Side-chain changes in a nanobody designed against IalB

The starting design was a nanobody modelled with all three CDR loops against a face of strands and neighbouring loops on the invasion protein IalB from Rhodobacterales. All structures and binding effects described here were computed, not measured. Residues are numbered sequentially along each chain, not by an antibody scheme.

Target sequence: MFHRPLSLALAASLALAAPALAQDEDQAEDGAAPQQQEQSPVEEMQPQAGELSMGQSADGSGEGGVGSTYIETEHGDWQQRCVRTEDGNDPCQLYQLLEDGNGNSVAEISVFALPDGQQAAAGATIITPLETLLTQQLTISVDDSQARRYPYTFCSQVGCFARIGFTPQEVTQLKRGADATVSIVPAAAPDDTVDLTVSLIGFTDGYEAVKAHNEEVRQ

Starting design: EVQLVESGGGLVQPGRSLTLSCAASGFDYFDDLFGWYRQAPGKQRELVALILEEYTSYADSVKGRFTISRDNAKNSIYLQMNSLRPEDTALYYCAKHEFTYGATGTITEIYWGQGTQVTVSS

The two are predicted to dock like this:
């Protein structure tokens, strides 16, 4: 993220009333001061991945600047997430946080429409925990369909990435299905699998909305 | 055809900063994985940074000093290099990792620019 919200600024301040002394001293920290702007500040430009800027503040004032992502709307269990651009032609994709059988959020999936003319109609990125046993590959099935395996593409500090294509027929299955299952193997337990449920509630409306929107953005 | 044109290299003193730019001839925010790589004389090309959507990744040797970013409206990728060291001297390449999605898996091809030289010396 380029510019994350400059979080701190609570404009509001306030302050004070407090026993100033003791604690404040550091109001400064306040020092905020000053524009020390050192630059990396507010981490507005810093590598977001390693630091996880949570300053999301909606950013206090609303949406972030160019380069930031935002949730345009939701479609059932999917978020339509878009990227702010300077010209306002913001591309969007579908996003869902994936849970294990106990409800813990352990992975995420993003789905985007591909241009016509390819074998796949949609692409997807799945990010899994770093502790994933990569040689077992990622497996996906839609409802009760036969599972397919995909290799991981690379890992970063946020997780390991798999890039997946869905054919038109597979997109149709997603539109008709109730769930898809993503299965991964933990490195610490190579005989086990962890099944992550992808809800398909809202997928049809969301996919069509994102596809139509991105076709306009590509024009 | 994919075209990648780097610029911004030069000779700088240690401790200073430099910004590299890469203009790309095609650019999809969600599908395209861009990166910067570098090759010092006599060494293999090595990864410096990657960006896909909002996700970034950095080699350990540059973490905290370098920042990769992108400008979708200008079809451009940037590398801000701060606190440069002589070890950062290298030819820097912009790269686009293009994915082809097949029925049984995804194939990745990497397209390279011509490179821009960064020399850090006093």
């Amino acid at each position: 993220m380029f510019h994350r919200p400059l979080s701190l600024a609570l404009a509001a301040s306030l302050a004070l009333a407090a026993p100033a002394l003791a604690q404040d001293e550091d109001q400064a920290e306040d020092g905020a001061a000053p524009q020390q702007q050192e630059q990396s500040p507010v981490e507005e430009m810093q590598p977001q991945a390693g630091e996880l800027s949570m300053g999301q503040s909606a950013d206090g004032s609303g949406e972030g600047g160019v380069g930031s992502t935002y949730i345009e709307t939701e479609h059932g269990d999917w978020q339509q997430r878009c990227v702010r651009t300077e010209d306002g032609n913001d591309p969007c994709q579908l996003y869902q946080l994936l849970e294990d059988g106990n409800g813990n959020s352990v992975a995420e999936i993003s789905v985007f429409a591909l241009p016509d003319g390819q074998q796949a109609a949609a692409g997807a990125t799945i990010i899994t925990p770093l502790e994933t046993l990569l040689t077992q590959q990622l497996t996906i099935s839609v409802d009760d369909s036969q599972a397919r395996r995909y290799p991981y593409t690379f890992c970063s500090q946020v997780g390991c990435f798999a890039r997946i294509g869905f054919t038109p027929q597979e997109v149709t299955q997603l539109k008709r299905g109730a769930d898809a299952t993503v299965s991964i193997v933990p490195a610490a337990a190579p005989d086990d699998t962890v099944d992550l449920t992808v809800s398909l509630i809202g997928f049809t409306d969301g996919y069509e909305a994102v596809k139509a929107h991105n076709e306009e953005v590509r024009q | 055809e994919v075209q990648l044109v780097e610029s911004g290299g030069g000779l700088v003193q240690p401790g200073r900063s430099l910004t590299l730019s890469c203009a790309a001839s095609g650019f999809d925010y969600f599908d395209d994985l861009f990166g910067w790589y570098r090759q010092a004389p006599g060494k293999q090309r090595e990864l410096v940074a990657l960006i896909l959507e909002e996700y970034t990744s950095y080699a350990d040797s540059v973490k905290g000093r370098f920042t990769i970013s992108r400008d979708n409206a200008k079809n451009s990728i940037y590398l801000q290099m701060n606190s440069l060291r002589p070890e950062d001297t290298a030819l820097y390449y912009c790269a686009k990792h293009e994915f082809t999605y097949g029925a049984t898996g995804t194939i990745t091809e990497i397209y390279w620019g011509q490179g821009t030289q960064v020399t850090v010396s006093s």

At the centre lay target Arg163, approached by every CDR and flanked by target Phe112, Phe154 and Phe161. At the edge, binder Asp28 formed a salt bridge with target Arg218. Each mutant was made from the running best, initially this design.

The first mutant changed Asp31 to Leu in CDR1 and Glu54 to Met in CDR2. Asp31 had touched target Phe112 and Leu114 and paired with Arg163, while Glu54 had no stable partner. With both mutations, binding was predicted to be better, and this became the running best. Met54 lay across target Thr69, Arg81, Cys82, Val83 and Gln93, plausibly burying more surface. Leu31 stayed against target Phe112, and in the shifted pose binder Glu53 took over the salt bridge to Arg163.

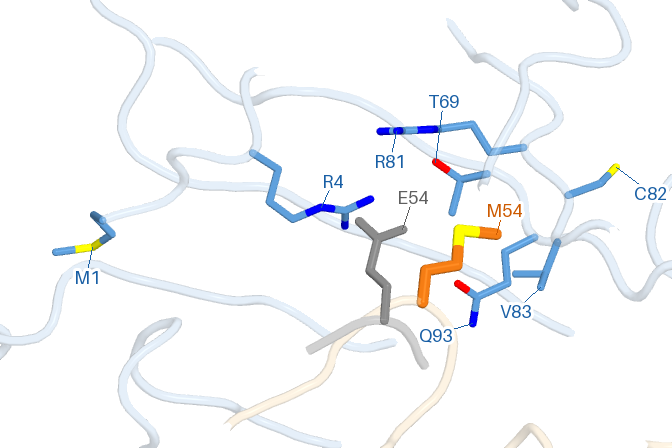
Glu54 to Met near target Thr69, Arg81, Val83 and Gln93, with the old side chain gray, the new one orange and target residues blue. In every panel, a dashed line is a polar contact in that particular model; the discussion ignores those that don't recur across predictions.

Leu52 to Lys and Ser57 to Arg both fell in CDR2. Leu52 had rested on target Phe154, Phe161 and Arg163, and Ser57 had grazed Ser156 and Gln157. In the predictions, this mutant performed far worse than the running best. It could not be placed reliably, so its contacts were unknown, though a positive charge would probably sit badly between aromatic rings and an arginine.

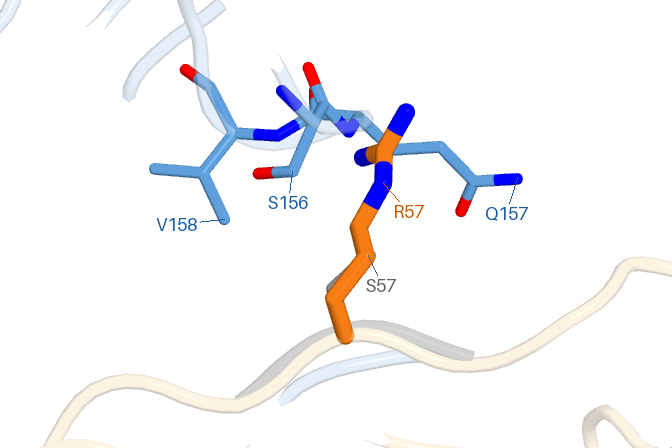
Ser57 to Arg, overlaid on the earlier pose beside target Ser156, Gln157 and Val158.

Leu31 to Asp and Met54 to Thr replaced side chains lying on target Phe112 and around target Arg81, respectively. When evaluated, the pair greatly hurt predicted binding. Asp31 regained its salt bridge to target Arg163, but binder Glu53 lost its own, suggesting that the acids competed. Thr54 only brushed the target and seemed too short to cover the methionine's patch.

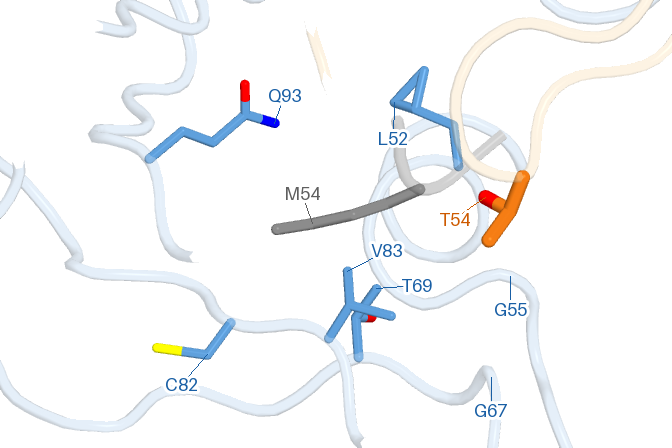
Met54 to Thr near target Gly55, Gly67, Thr69 and Val83.

Thr56 to His and Ser57 to His were examined next, at CDR2 positions that had skimmed target Ser156 to Val158. Modelled binding was diminished. His57 settled against target Ser156 and His56 hardly reached it, while binder Met54 left target Arg81 and binder Tyr101 left target Phe112. Bulk at this edge may have displaced more useful contacts.

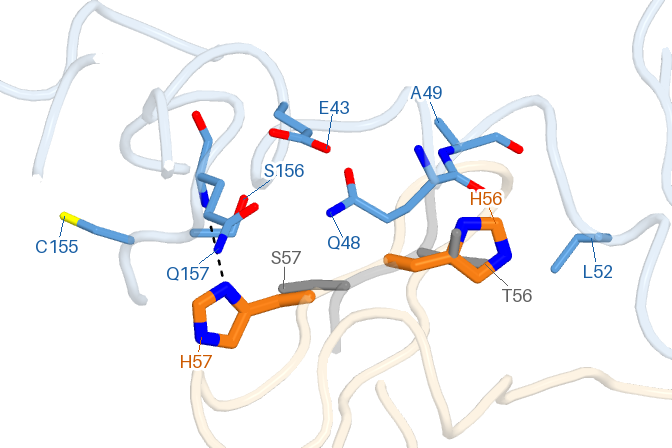
Thr56 to His and Ser57 to His near target Cys155, Ser156 and Gln157.

Met54 to Tyr was combined with Ala103 to Thr in CDR3. Met54 had covered the patch around target Val83, and the Ala103 backbone had hydrogen-bonded to target Arg148. This mutant was expected to bind less well. Tyr54 retained only target Thr69 and Arg81, and Thr103 found no lasting contact. A rigid ring perhaps followed this surface less closely than flexible methionine.

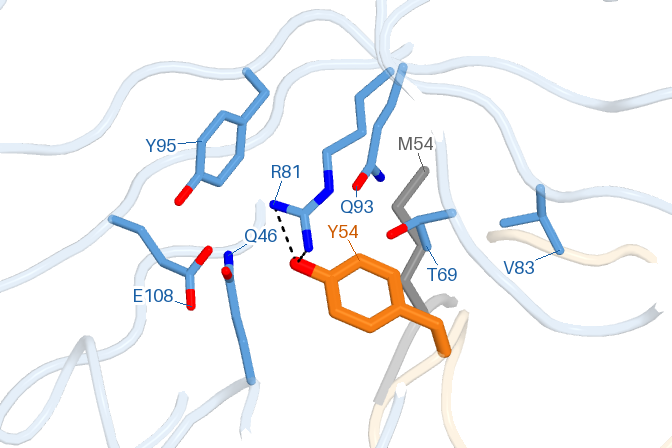
Met54 to Tyr near target Thr69, Arg81, Val83 and Gln93.

Leu31 to Glu and Ser57 to Asp put acids where the binder had touched target Phe112 and, lightly, Ser156 and Gln157. With these mutations, predicted binding was comparable, and the running best was retained. Glu31 hydrogen-bonded to target Gln93 and paired with Arg218, while Asp57 hydrogen-bonded to target Ser156 and the Gln157 backbone. These bonds may only have repaid the cost of stripping water from the acids.

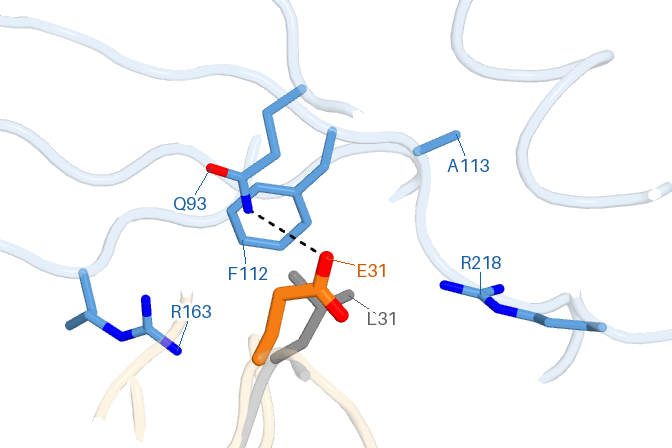
Leu31 to Glu among target Gln93, Phe112, Arg163 and Arg218.

Leu52 to Tyr and Glu53 to Asp altered neighbours in CDR2. Leu52 had touched target Phe154, Phe161 and Arg163, and Glu53 had bonded to target Gln93, Thr125 and Arg163. Against the target, the modelled mutant performed worse than the running best. Tyr52 kept the phenylalanines and bonded to target Ser156 but left Arg163. Asp53 kept only the salt bridge, probably because it was too short to reach the other partners.

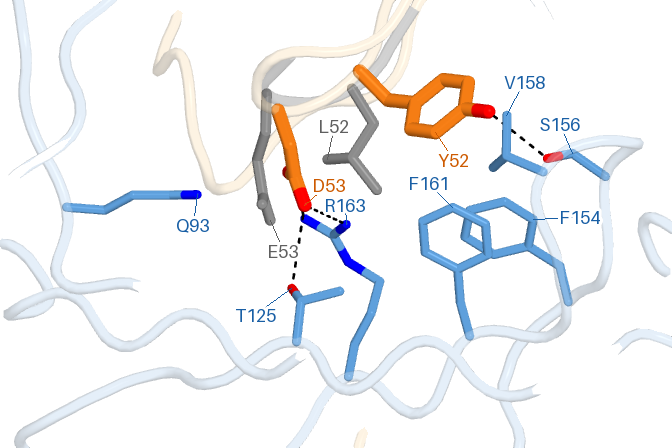
Leu52 to Tyr and Glu53 to Asp near target Gln93, Thr125, Phe154, Phe161 and Arg163.

Another mutant combined Leu33 to Phe, Leu52 to Asp, Phe99 to Gln and Tyr101 to Ile. Both leucines had touched target Phe154, and in CDR3, Phe99 had met target Thr153 and Arg163 while Tyr101 covered target Phe112, Leu114 and Arg163 to Gly165. On evaluation, the set severely hurt computed binding. No dependable pose emerged; remaking so much central hydrophobic packing at once was the likely cause.

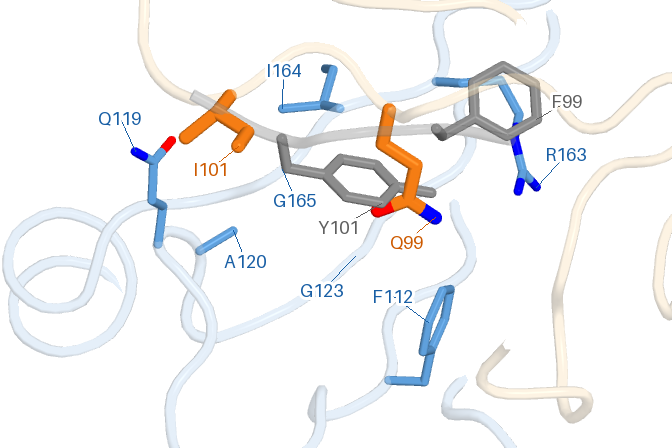
Tyr101 to Ile and Phe99 to Gln, with target Phe112, Arg163, Ile164 and Gly165.

Asp28 to Arg and Tyr101 to Phe were then examined. Asp28 had paired with target Arg218, and Tyr101 had hydrogen-bonded to target Arg163. Predicted binding was sharply diminished. Arg28 only grazed target Pro115 and Gln118, Phe101 kept its packing without that hydrogen bond, and binder Glu53 lost its salt bridge. Reversing the charge facing target Arg218 was a plausible cause, although it was not tested alone.

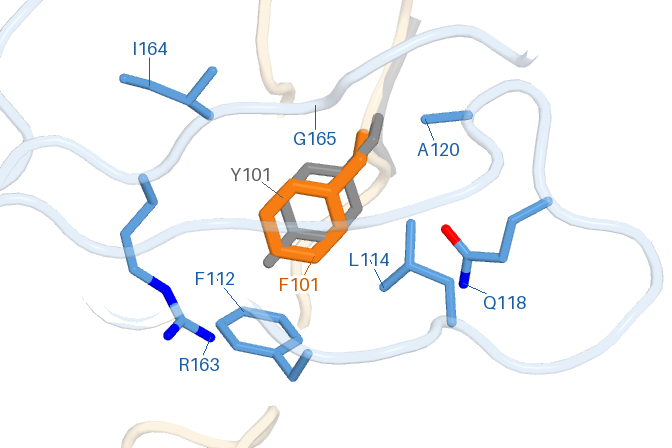
Tyr101 to Phe among target Phe112, Leu114, Ala120 and Arg163.

Tyr101 to Phe was also paired with Phe30 to Asp. Phe30, in CDR1, had lain on target Pro91 and Gln93, and Tyr101 between target Leu114 and Arg163. The mutant was expected to bind far worse. Asp30 kept only target Pro91, Phe101 moved to target Gln119, Ala120 and Gly165, and CDR2 lost contacts too. Removing the ring at position 30 may have unsettled the wider interface.

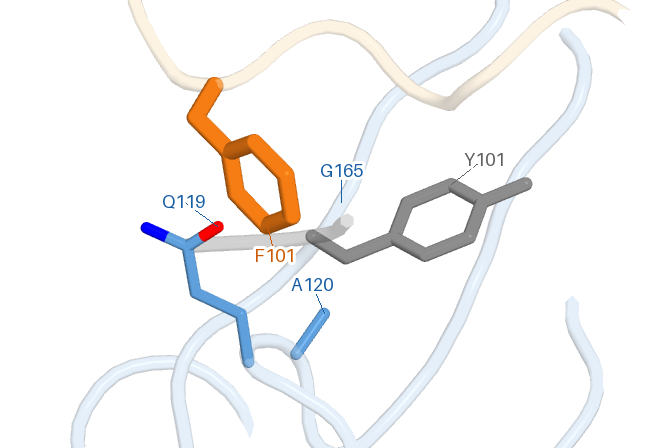
Tyr101 to Phe beside target Gln119, Ala120 and Gly165, with the old binder overlaid on the new pose.

Asp28 to Glu, Met54 to Gln, Phe99 to Trp and Tyr101 to Asn replaced the partner of target Arg218, the side chain over target Arg81 and the CDR3 rings on target Arg163. With all four, binding was predicted to be comparable, and the running best stood. In a different pose, Glu28, Gln54 and Asn101 made little or no contact, but Trp99 covered target Phe112, Leu114, Gly123, Ala124, Arg163 and Ile164. Its large ring occupied much of the former Tyr101 site, which may have offset the losses.

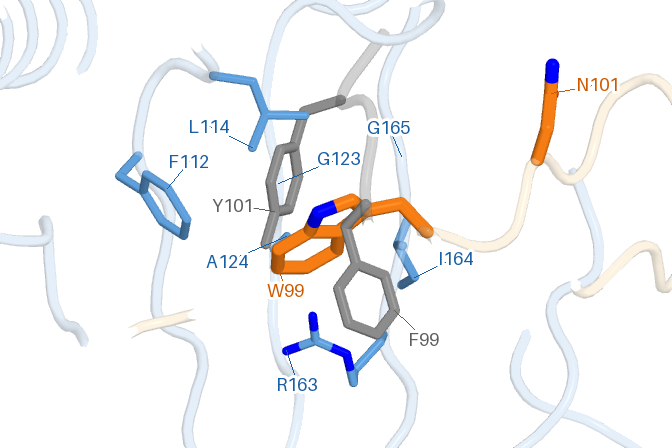
Phe99 to Trp and Tyr101 to Asn near target Phe112, Leu114 and Arg163, with the old binder overlaid on the new pose.

Phe30 to Tyr and Phe99 to Leu changed one ring on target Pro91 and Gln93 and another on target Thr153 and Arg163. This mutant's computed performance fell below that of the running best. Tyr30 added contact with target Val83 and a hydrogen bond to Gln93, but Leu99 lost target Thr153, and binder Tyr101 and Thr106 also shed contacts. The smaller leucine possibly supported CDR3 less well.

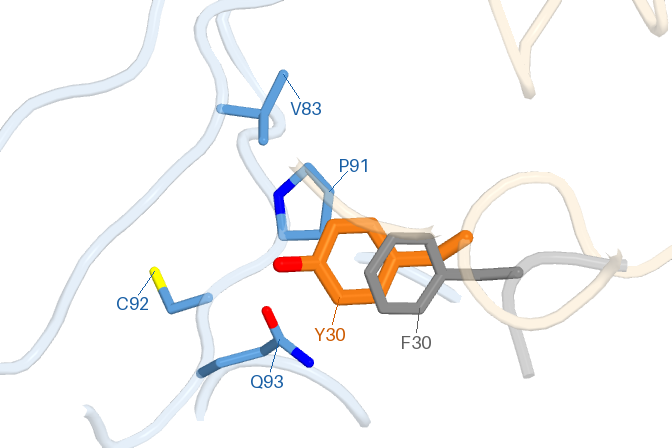
Phe30 to Tyr near target Val83, Pro91, Cys92 and Gln93.

Binding was next evaluated for Phe30 to Met and Tyr101 to Lys, whose original rings had lain on target Pro91 and Gln93 and around target Leu114, respectively. The pair hurt predicted binding. Met30 preserved the old contacts, whereas Lys101 merely brushed target Gln119, and binder Met54 slipped off target Thr69 and Arg81. Lysine was probably ill suited to a hydrophobic site bordered by an arginine.

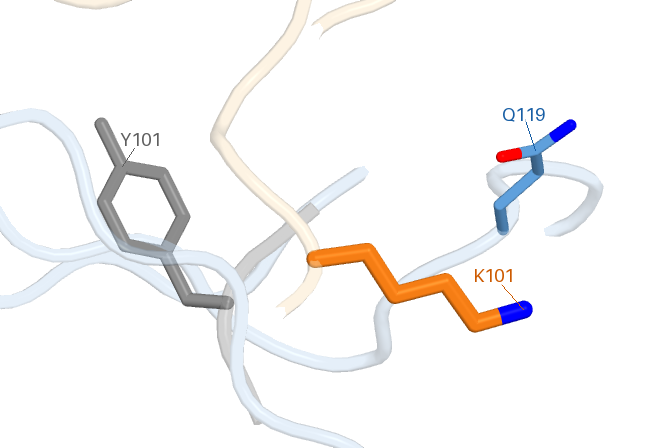
Tyr101 to Lys beside target Gln119, with the old binder overlaid on the new pose.

Phe99 to Glu and Ala103 to Tyr were examined together. Phe99 had rested on target Thr153 and Arg163, and Ala103 had bonded to target Arg148. Binding was diminished in the model. Glu99 hydrogen-bonded to target Thr153 and paired with Arg163, and Tyr103 lay on target Arg148 and Tyr150. However, binder Glu53 and Thr106 lost their bonds to Arg163, so the new salt bridge apparently just displaced an existing one.

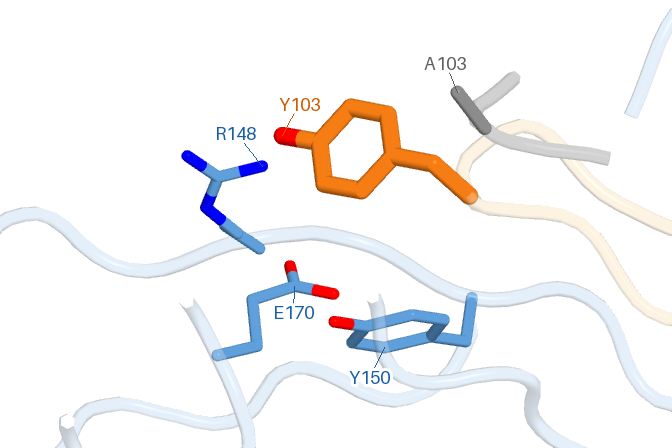
Ala103 to Tyr near target Arg148 and Tyr150, with the old binder overlaid on the new pose.

Leu33 to Met in CDR1 accompanied Thr106 to Val in CDR3. Leu33 had touched target Phe154, and Thr106 had hydrogen-bonded to the backbone of target Arg163. This mutant was expected to bind better and became the running best. Met33 stayed on target Phe154, and Val106 traded the hydrogen bond for packing against target Ile164, while binder Tyr101 lost some packing as the pose shifted. A closer nonpolar fit at either mutated position could have explained the gain.

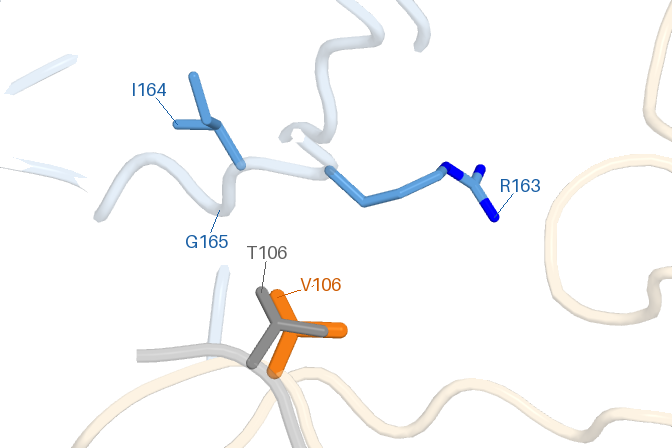
Thr106 to Val beside target Arg163, Ile164 and Gly165.

On this background came Leu31 to Glu, Met33 to Gln, His97 to Gly and Tyr101 to Phe. Leu31 by then touched target Pro115 and Gln118, Met33 target Phe154, and Tyr101 the site around target Leu114 and Ile164; His97 had no regular partner. With these mutations, binding was predicted to be far poorer. In a different pose, Glu31 paired with target Arg218, Gln33 remained on target Phe154, and Phe101 moved to target Gln119, Ala120 and Gly165. Gly97, still out of contact, may have loosened CDR3, and polar glutamine may have suited the target ring poorly.

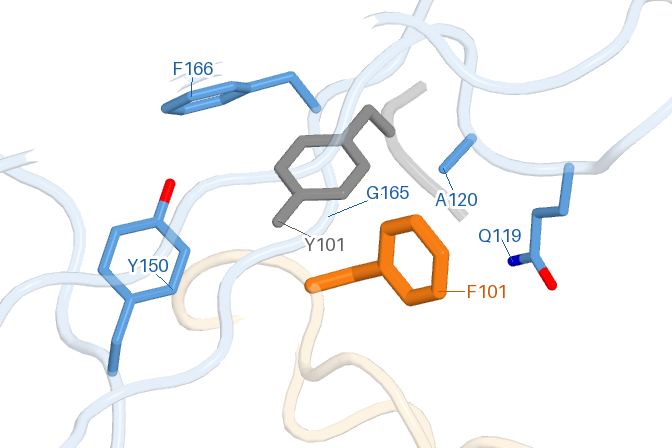
Tyr101 to Phe near target Gln119, Ala120 and Gly165, with the old binder overlaid on the new pose.

Glu98 to Lys, Tyr101 to Phe, Thr104 to Ser and Thr108 to Ser all lay in CDR3. Tyr101 had packed around target Leu114 and bonded to Arg163, Thr108 had grazed target Thr153, and the others had no persistent contact. In the predictions, this mutant performed better than the running best and replaced it. Phe101 lay against target Phe112, Leu114, Gly123, Arg163 and Ile164, with its backbone bonded to Gln118, Gln119 and Ala120. Lys98, Ser104 and Ser108 did not engage the target. Since Phe101 had also appeared in much poorer mutants, its fit probably depended on its neighbours, but the contacts did not explain their part.

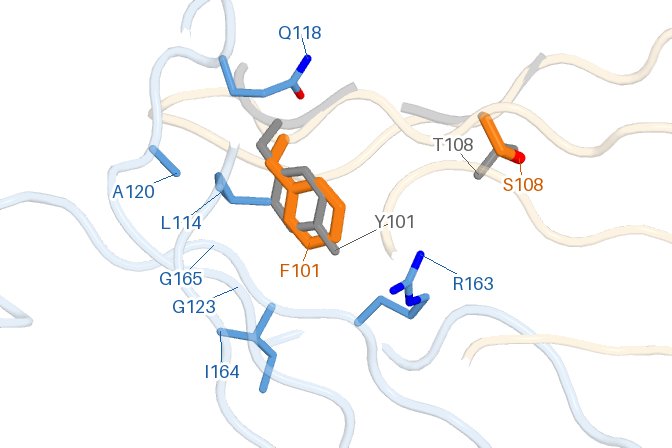
Tyr101 to Phe and Thr108 to Ser, with target Leu114, Gln118, Ala120 and Arg163.

This mutant was the best overall, with a confidently modelled interface and far better predicted binding than the start. It carried Leu31, Met33, Met54, Lys98, Phe101, Ser104, Val106 and Ser108.

Final design: EVQLVESGGGLVQPGRSLTLSCAASGFDYFLDMFGWYRQAPGKQRELVALILEMYTSYADSVKGRFTISRDNAKNSIYLQMNSLRPEDTALYYCAKHKFTFGASGVISEIYWGQGTQVTVSS

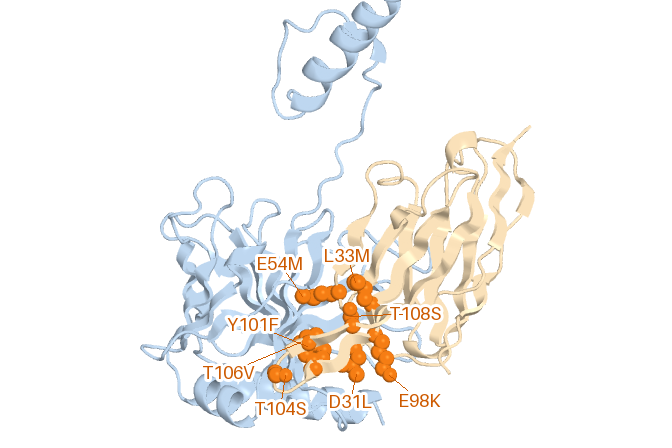
The final complex, with the target pale blue, the binder pale orange and side chains that differ from the start as orange spheres.

Taken together, the predictions favoured a binder that surrounded target Arg163 with nonpolar side chains and offered it one long acid, Glu53. The binder's Leu52 and Met33 covered target Phe154, Phe99 and Val106 flanked the arginine, and an aromatic ring, usually at position 101, filled the site at target Phe112 and Leu114. Further out, the favoured binder residues were Phe30 against target Gln93, a flexible Met54 over target Thr69 and Arg81, and Asp28 opposite target Arg218. Because mutations always came in groups, the cautions remain inferences: the predictions disfavoured charge at position 52, a positive residue at 28 or 101, an acid at 30 or 99, shorter side chains at 53 and 54, and added bulk at 56 and 57. New hydrogen bonds and salt bridges did not in themselves improve predicted binding, and every gain came with new packing.